Substitutions in a nanobody designed against a DUF3768 protein

The target is a DUF3768 domain-containing protein from Alphaproteobacteria.

Target sequence: MSPRLTIAELNDNFRKAFAPGTVVATRGVMALPEKVRERIVRKVRSFDDFTPDNDPHGEHDFGMIRDPDAGNIFWKIDYYDLDCEMGSPDPSDAAVTRRVLTIMLASEY

Starting nanobody, numbered sequentially along the chain: DVQLVESGGGLVQPGGSLRLSCAASGRTLSLYASGWFRQAPGKEREFIGAIKRSNGRTYYALSEKGRFTISRDNSKNTLYLQMNSLRPEDTAVYYCAASTRGLLVNPSLADYWGQGTLVTVSS

The predicted pose of the binder on its target:
């Protein structure tokens, strides 16, 4: 049998493919010029700068991107149960988890 | 229970703007996550954006191209959708929705719906 994916692997797959799960952006990100927003989206998809300092639990669920035009951008994955009433009962089990990726300006965090 | 009634739809030329309203009654809208969806003919109802219940901040489907803005006026118990730079592909019935859950990102999470208001973008 194939080994079960880790939380980090599930998060990496979701962040790179924008699926399965939902990707949203805040008002500040949506107000950016289209080319700047597209560049930020590409940086989110390709993000790999996880360190023990910025990712102490190894989940790959949060990161910061610097952009010359938009400044500091945060992205964050949250884990919900399928009904979005509470947190996921098991974030390592995709079948019971709804993932939501939010892209936001640092000032909106 | 909360009742939702959309208004402000109509015919608008490409490049135009339109502001939709969603008047809520029965309960205070700020008690819910609330937002906007749309459904074009022959398509599934799609998420546009919403306001989080917990902090009142707005979030949008990434596919929206920065042309739509959601706001809420608590004194009027009304949710708004400001639509700018409208294009023919924005033609759809627009729906207001509210959810008792903390997050509203797809139709299955909505507990209450309005009747919808038709927006037609055509020259």
């Amino acid at each position: 049998m194939s080994p079960r994916l880790t939380i980090a692997e599930l998060n990496d797959n979701f962040r790179k493919a924008f699926a399965p799960g939902t990707v949203v952006a805040t008002r500040g990100v949506m107000a950016l010029p289209e080319k700047v927003r597209e560049r930020i989206v590409r940086k989110v998809r390709s993000f790999d700068d996880f360190t023990p300092d910025n990712d102490p639990h190894g989940e790959h669920d949060f990161g910061m991107i610097r952009d010359p035009d938009a400044g500091n951008i945060f992205w964050k994955i949250d884990y919900y149960d399928l009904d979005c009433e509470m947190g996921s009962p098991d974030p390592s089990d995709a079948a019971v988890t709804r993932r939501v990726l939010t892209i936001m300006l640092a000032s909106e965090y | 229970d909360v009742q939702l009634v959309e208004s402000g739809g109509g015919l608008v030329q490409p490049g135009g703007s339109l502001r939709l309203s969603c008047a809520a009654s029965g309960r205070t809208l700020s008690l819910y996550a609330s937002g906007w969806f749309r459904q074009a003919p022959g398509k599934e109802r799609e998420f546009i954006g919403a306001i989080k219940r917990s902090n009142g901040r707005t979030y949008y489907a990434l596919s929206e191209k920065g042309r739509f803005t959601i706001s809420r006026d608590n004194s009027k118990n009304t949710l708004y959708l400001q639509m700018n730079s409208l294009r023919p592909e924005d033609t759809a019935v627009y729906y207001c929705a509210a959810s008792t859950r903390g997050l509203l990102v797809n139709p299955s999470l909505a507990d209450y719906w309005g009747q919808g208001t038709l927006v037609t973008v055509s020259s």

Every structure and outcome here comes from a computer model's prediction and rating of the interface, not from measurement.

What happens when the starting binder, the first parent, receives Tyr59Phe and Ser108Arg? The design ranks worse, and the parent stays. In CDR2, Phe59 keeps the tyrosine's contact with target Val24 and adds target Thr102, but lacks the hydroxyl. In CDR3, Ser108 grazes target Arg98, whereas Arg108 finds no lasting partner. Either substitution could be responsible, and the contacts do not explain the drop.

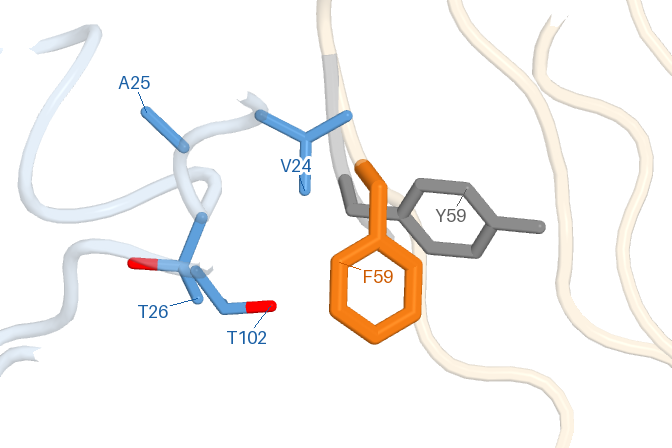
Tyr59Phe, with the old side chain in gray, the new one in orange, and target Val24, Ala25, Thr26 and Thr102 in blue. These views use one predicted model apiece and draw its polar contacts as dashes; the text counts only contacts that most of the models share.

How does Leu103Ile in CDR3 fare? It ranks better and becomes the parent. Both side chains lie against target Tyr80, Cys84 and Val100, a largely nonpolar patch. Isoleucine is the same size as leucine but branches nearer the backbone, so the gain may reflect a better fit to the same partners.

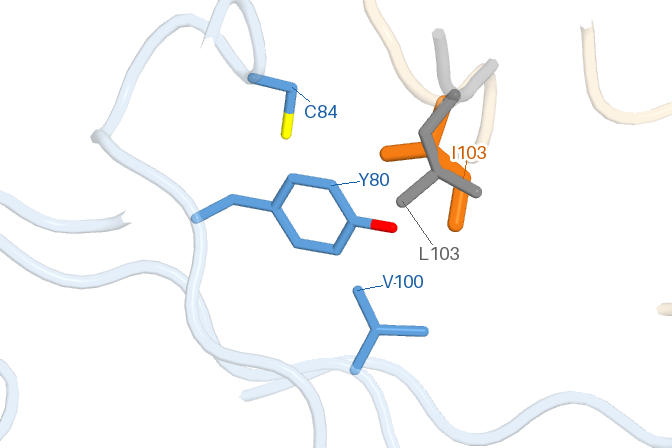
Leu103Ile beside target Tyr80, Cys84 and Val100.

What do Tyr59Ile and Leu109Lys do together? The result is expected to be a far weaker binder and is dropped. Ile59 still touches target Val24. In CDR3, Leu109 rests on target Asp83 and Cys84, while Lys109 leaves Cys84, forms a salt bridge with Asp83 and hydrogen bonds to the backbone of target Leu82. Binder Arg57 also loses target Glu108, and binder Arg101 loses Cys84. The new polar bonds apparently fail to repay the lost packing, though neither substitution is tested alone.

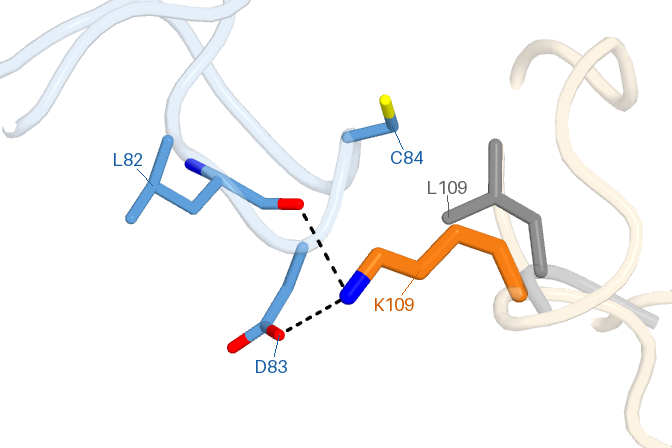
Leu109Lys with target Leu82, Asp83 and Cys84.

What follows from Thr58Arg in CDR2, paired with Ile103Tyr? This pair ranks worse and is not kept. Thr58 only brushes target Ala25, Thr26 and Arg27, but Arg58 brings a positive charge near that arginine. Tyr103 keeps target Tyr80 and Val100, trading its packing against target Cys84 for a backbone hydrogen bond. Contacts shift elsewhere too: binder Phe47 and Tyr59 gain some, while Arg57, Tyr60 and Arg101 each lose some. Charge repulsion and the bulk of the ring are both plausible costs.

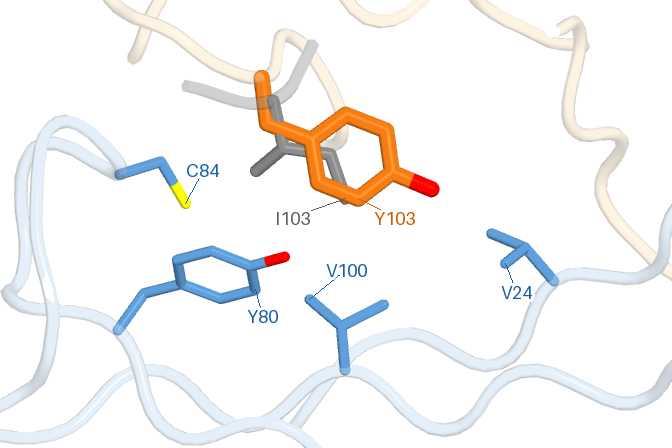
Ile103Tyr among target Val24, Tyr80, Cys84 and Val100.

What is the effect of Leu109Arg alone? It ranks far worse, so leucine stays. Arg109 preserves the contacts with target Asp83 and Cys84 and adds hydrogen bonds to the target backbone at Leu82 and Asp83, but it lies close to the like charge of target Arg98. Taken with the lysine trial, this suggests that the site prefers a nonpolar side chain to a long, positive one, even one that makes extra bonds.

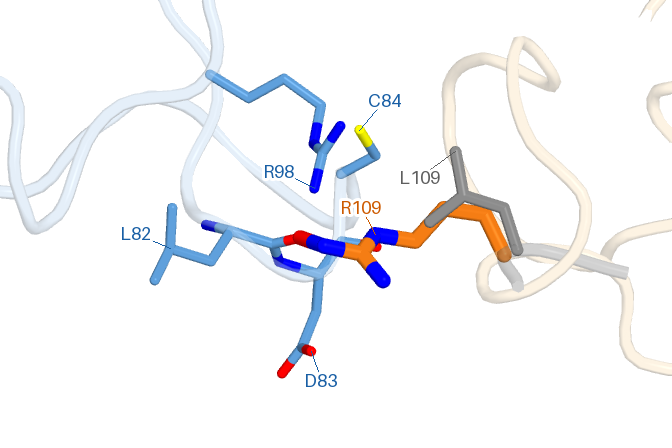
Leu109Arg next to target Leu82, Asp83, Cys84 and Arg98.

How does the binder respond to Thr58Ala with Asn106Glu? It is expected to be a stronger binder, and both substitutions pass into the parent. Ala58, like threonine, makes only glancing contact with target Thr26 and Arg27. In CDR3, Asn106 hardly reaches target Arg98, whereas the longer, negative Glu106 forms a salt bridge with it. That pairing is the likelier source of the gain, although this trial cannot separate the two.

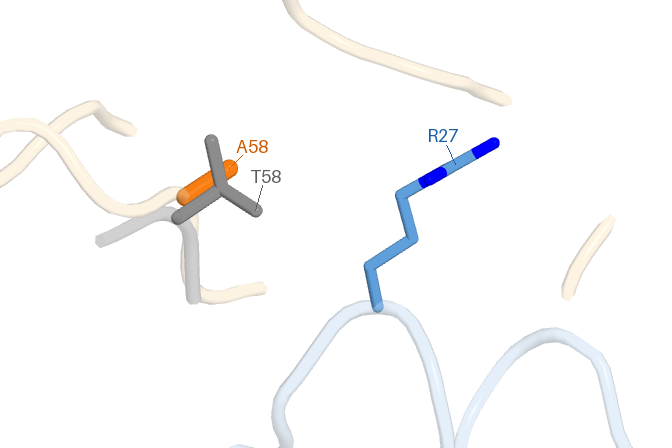
Thr58Ala near target Arg27.

What comes of changing two CDR3 neighbors, with Arg101Gln and Gly102Ala? The design ranks far worse and is set aside. Gln101 stays against target Cys84 but loses the arginine's hydrogen bond to the backbone of target Asp83. Ala102 retains the glycine's backbone bond with Cys84, while binder Ile103 loses touch with target Val100. The loop may sit less snugly as a result of either substitution or both.

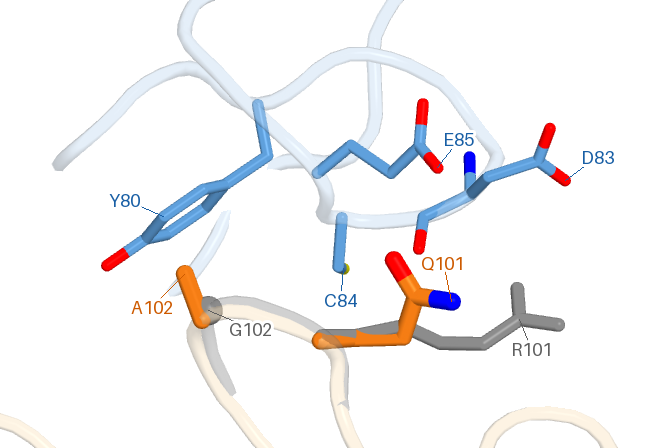
Arg101Gln and Gly102Ala with target Tyr80, Asp83, Cys84 and Glu85.

Where do Ile103Leu and Glu106Gln leave the design? It is expected to be a weaker binder, and the parent stands. Leu103 meets the same target residues as isoleucine. Gln106 replaces the salt bridge to target Arg98 with a hydrogen bond, and binder Arg101 loses its bond to the backbone of target Asp83. Leucine has already ranked below isoleucine here, so the drop need not come from glutamine.

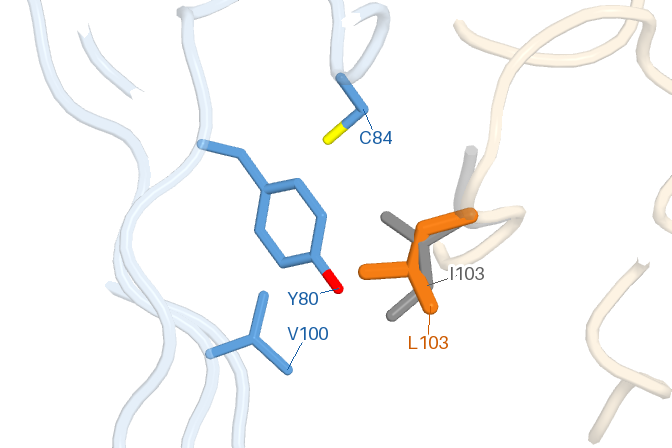
Ile103Leu beside target Tyr80, Cys84 and Val100.

What about Tyr59Arg combined with Thr100Val in CDR3? The combination ranks worse and is discarded. Arg59 touches target Thr26 and Thr102 as well as Val24, but binder Ile103 comes away from target Val100. The binder's own position 100 has no stable contact before or after. Suspicion therefore falls on position 59, where a flexible, charged chain may suit the nonpolar Val24 less well than tyrosine does.

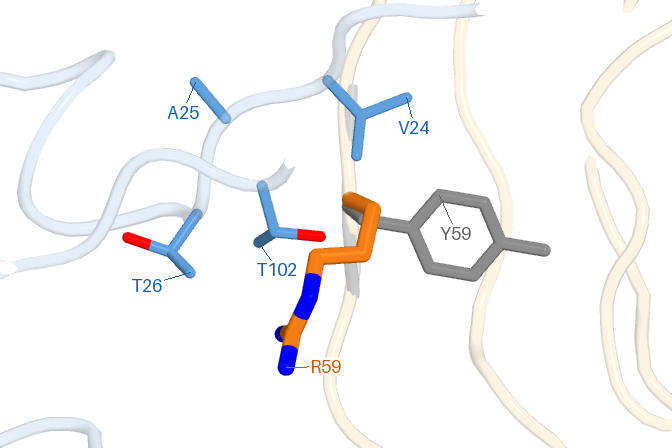
Tyr59Arg with target Val24, Ala25, Thr26 and Thr102.

How do Tyr32Asn in CDR1 and Gly102Leu work out? Together they rank better, giving a new parent. Position 32 makes no persistent contact with the target in either form. Leu102 keeps the backbone hydrogen bond with target Cys84 and lays its side chain against target Tyr80, Glu85 and Met86. Covering surface that glycine cannot reach probably explains the gain, though an indirect effect of Asn32 remains possible.

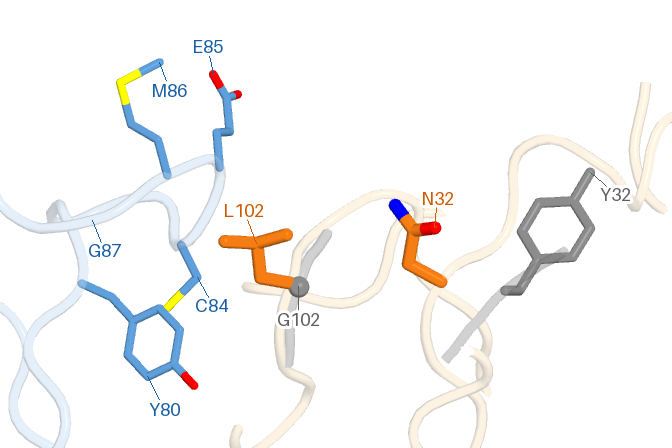
Gly102Leu and Tyr32Asn, shown with target Tyr80, Cys84, Glu85, Met86 and Gly87.

What if Tyr59Arg comes with Glu106Pro? This design is expected to be a much weaker binder and goes no further. Arg59 contacts target Val24 and Thr102. Pro106 touches target Arg98 but cannot form the salt bridge. Binder Glu64 gains target Met30, yet binder Leu102 and Ile103 lose target Met86 and Val100, respectively. Proline restricts the backbone and may distort CDR3, adding to any cost of Arg59.

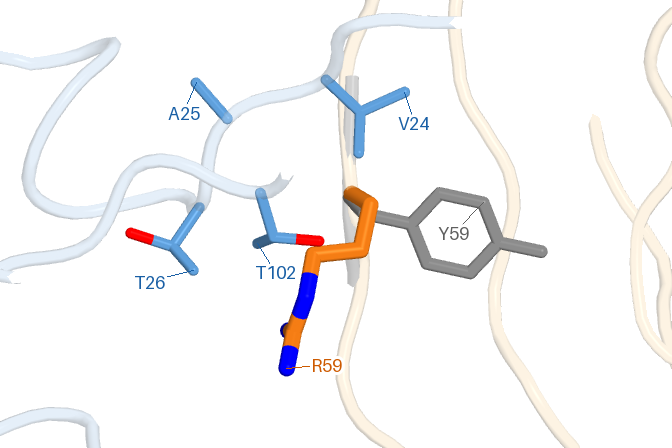
Tyr59Arg alongside target Val24, Ala25, Thr26 and Thr102.

How does Leu102Arg compare with the parent? It ranks about the same, and leucine is retained. Arg102 covers the same target Tyr80, Glu85 and Met86, keeps the backbone bond with Cys84, and adds a hydrogen bond to the backbone of Glu85. The hydrocarbon stretch of arginine can plausibly stand in for leucine, suggesting that reach matters more here than charge.

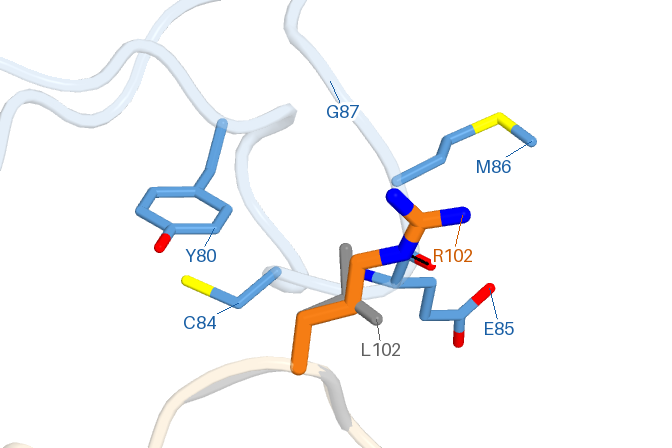
Leu102Arg among target Tyr80, Cys84, Glu85, Met86 and Gly87.

What does Ala58Thr, a return to the starting residue, do? The ranking is essentially unchanged, and the parent keeps alanine. Both residues merely skim target Ala25, Thr26 and Arg27. This supports the inference that the earlier gain from Thr58Ala with Asn106Glu comes mainly from position 106.

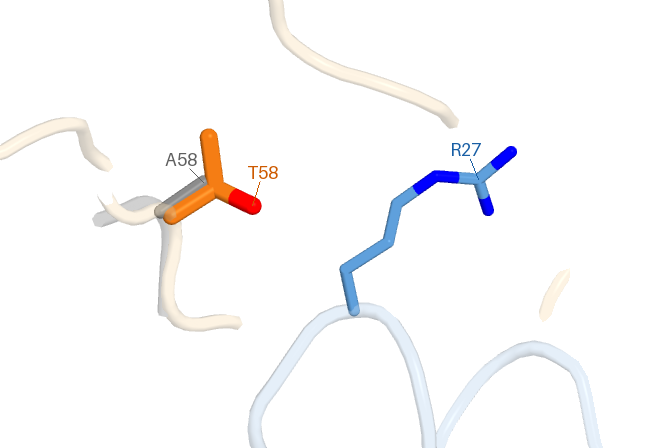
Ala58Thr near target Arg27.

And Thr100Val together with Glu106Gln? Predicted binding is about as strong as the parent's, and neither is adopted. Binder position 100 again has no settled partner, while Gln106 hydrogen bonds to target Arg98 in place of the salt bridge. A neutral polar side chain of the same length thus seems adequate, which points to Ile103Leu as the main cost in the earlier trial with Glu106Gln.

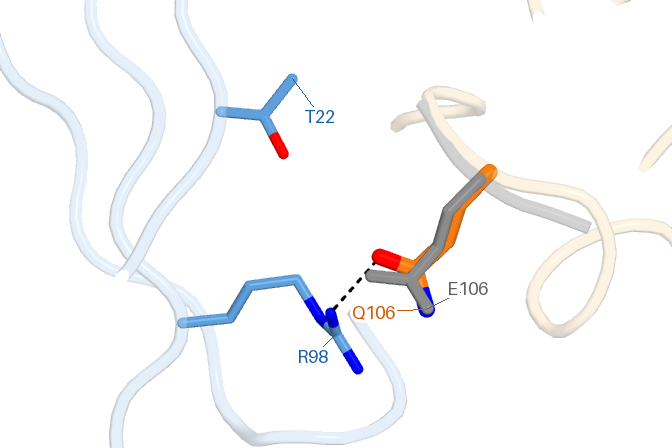
Glu106Gln with target Thr22 and Arg98.

What results from Arg101His and Val105Thr, both in CDR3? The pair ranks worse, leaving the parent in place. In this parent, Arg101 makes a salt bridge with target Asp83 as well as a bond to its backbone. His101 keeps the backbone bond and touches target Asp83, Cys84 and Glu85, but loses the salt bridge. Thr105 meets target Thr22 as valine does, with a hydroxyl replacing a methyl group. The lost charge pair or the added polarity could account for the decline.

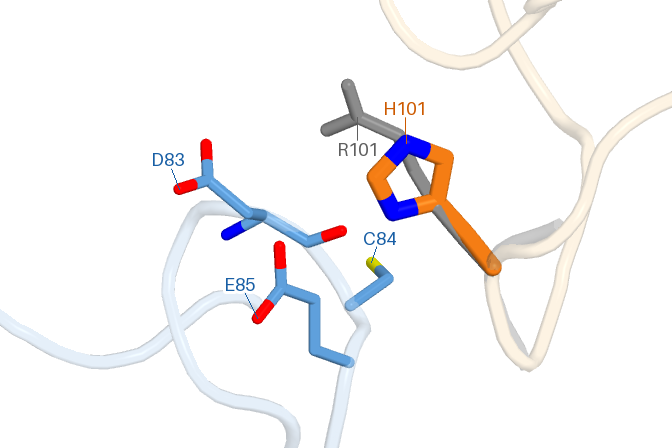
Arg101His beside target Asp83, Cys84 and Glu85.

How does Val105Ile perform by itself? It ranks about level with the parent, which keeps valine. Both residues rest against target Thr22, and the extra carbon finds no new partner. The site appears to accept either branched, nonpolar side chain.

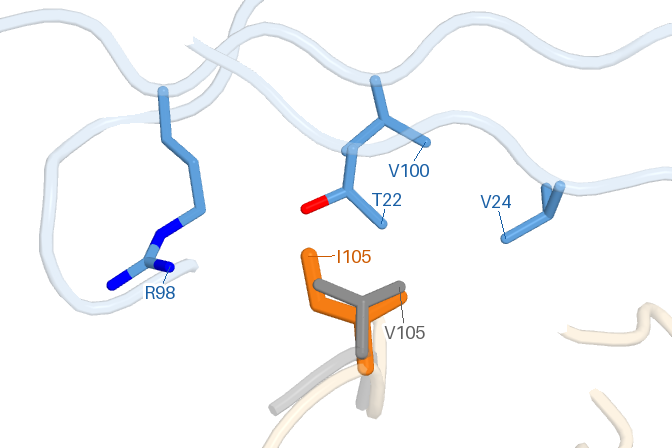
Val105Ile with target Thr22, Val24, Arg98 and Val100.

What happens with Arg101Ser and Ser108Arg? The design is expected to bind about as well as the parent and does not replace it. Ser101 gives up the salt bridge with target Asp83 but keeps the bond to its backbone, and both Ser101 and binder Thr100 hydrogen bond to target Glu85. Arg108 now supplies a salt bridge to Asp83 and bonds to the backbone of target Leu82, despite lying near target Arg98. One substitution may be compensating for the other.

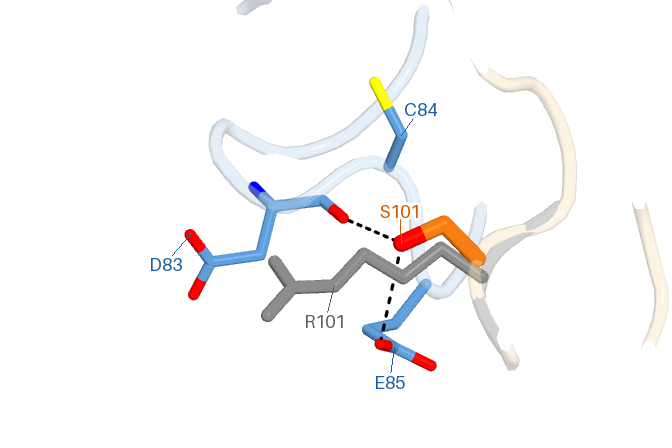
Arg101Ser next to target Asp83, Cys84 and Glu85.

The best design overall carries Tyr32Asn, Thr58Ala, Gly102Leu, Leu103Ile and Asn106Glu. It ranks far better than the starting nanobody, and its interface is predicted with confidence.

Its sequence is: DVQLVESGGGLVQPGGSLRLSCAASGRTLSLNASGWFRQAPGKEREFIGAIKRSNGRAYYALSEKGRFTISRDNSKNTLYLQMNSLRPEDTAVYYCAASTRLILVEPSLADYWGQGTLVTVSS

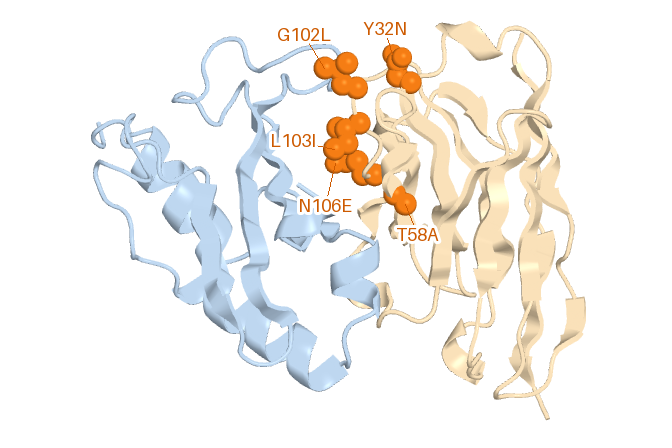
The whole final complex, with the target in pale blue, the binder in pale orange, and side chains that differ from the start as orange spheres.

Against this target, the predictions favor a CDR3 that covers the surface around target Tyr80 and Cys84 and offers polar partners to target Asp83 and Arg98. On the binder, that means isoleucine at 103, leucine at 109, and a side chain at 102 long enough to reach target Tyr80 and Met86, either leucine or arginine. Valine or isoleucine suits 105. Glutamate at 106 engages target Arg98, and glutamine appears to serve too. Arginine at 101 holds target Asp83, with serine matching it in a design that also has Arg108.

Outside CDR3, the modelled interface rests on binder Tyr59 against target Val24, and every design that replaces this tyrosine ranks worse, though always with a second substitution present. Framework Tyr60 pairs with the backbone of target Ala25 and lies against Thr26, Arg27 and Met30, while framework Leu62 meets target Phe18 and Val23. Binder Arg57 bonds to the backbone of target Glu108, and binder Thr69 and Ile70 contact target Arg27. Alternatives to Arg57 and these framework residues are untested.

The predictions argue most clearly against a positive side chain at 109. With less certainty, because the substitutions come in pairs, they also disfavor arginine at 58, glutamine or histidine at 101, tyrosine at 103, threonine at 105 and proline at 106. Overall, they favor preserving close nonpolar packing over simply adding hydrogen bonds.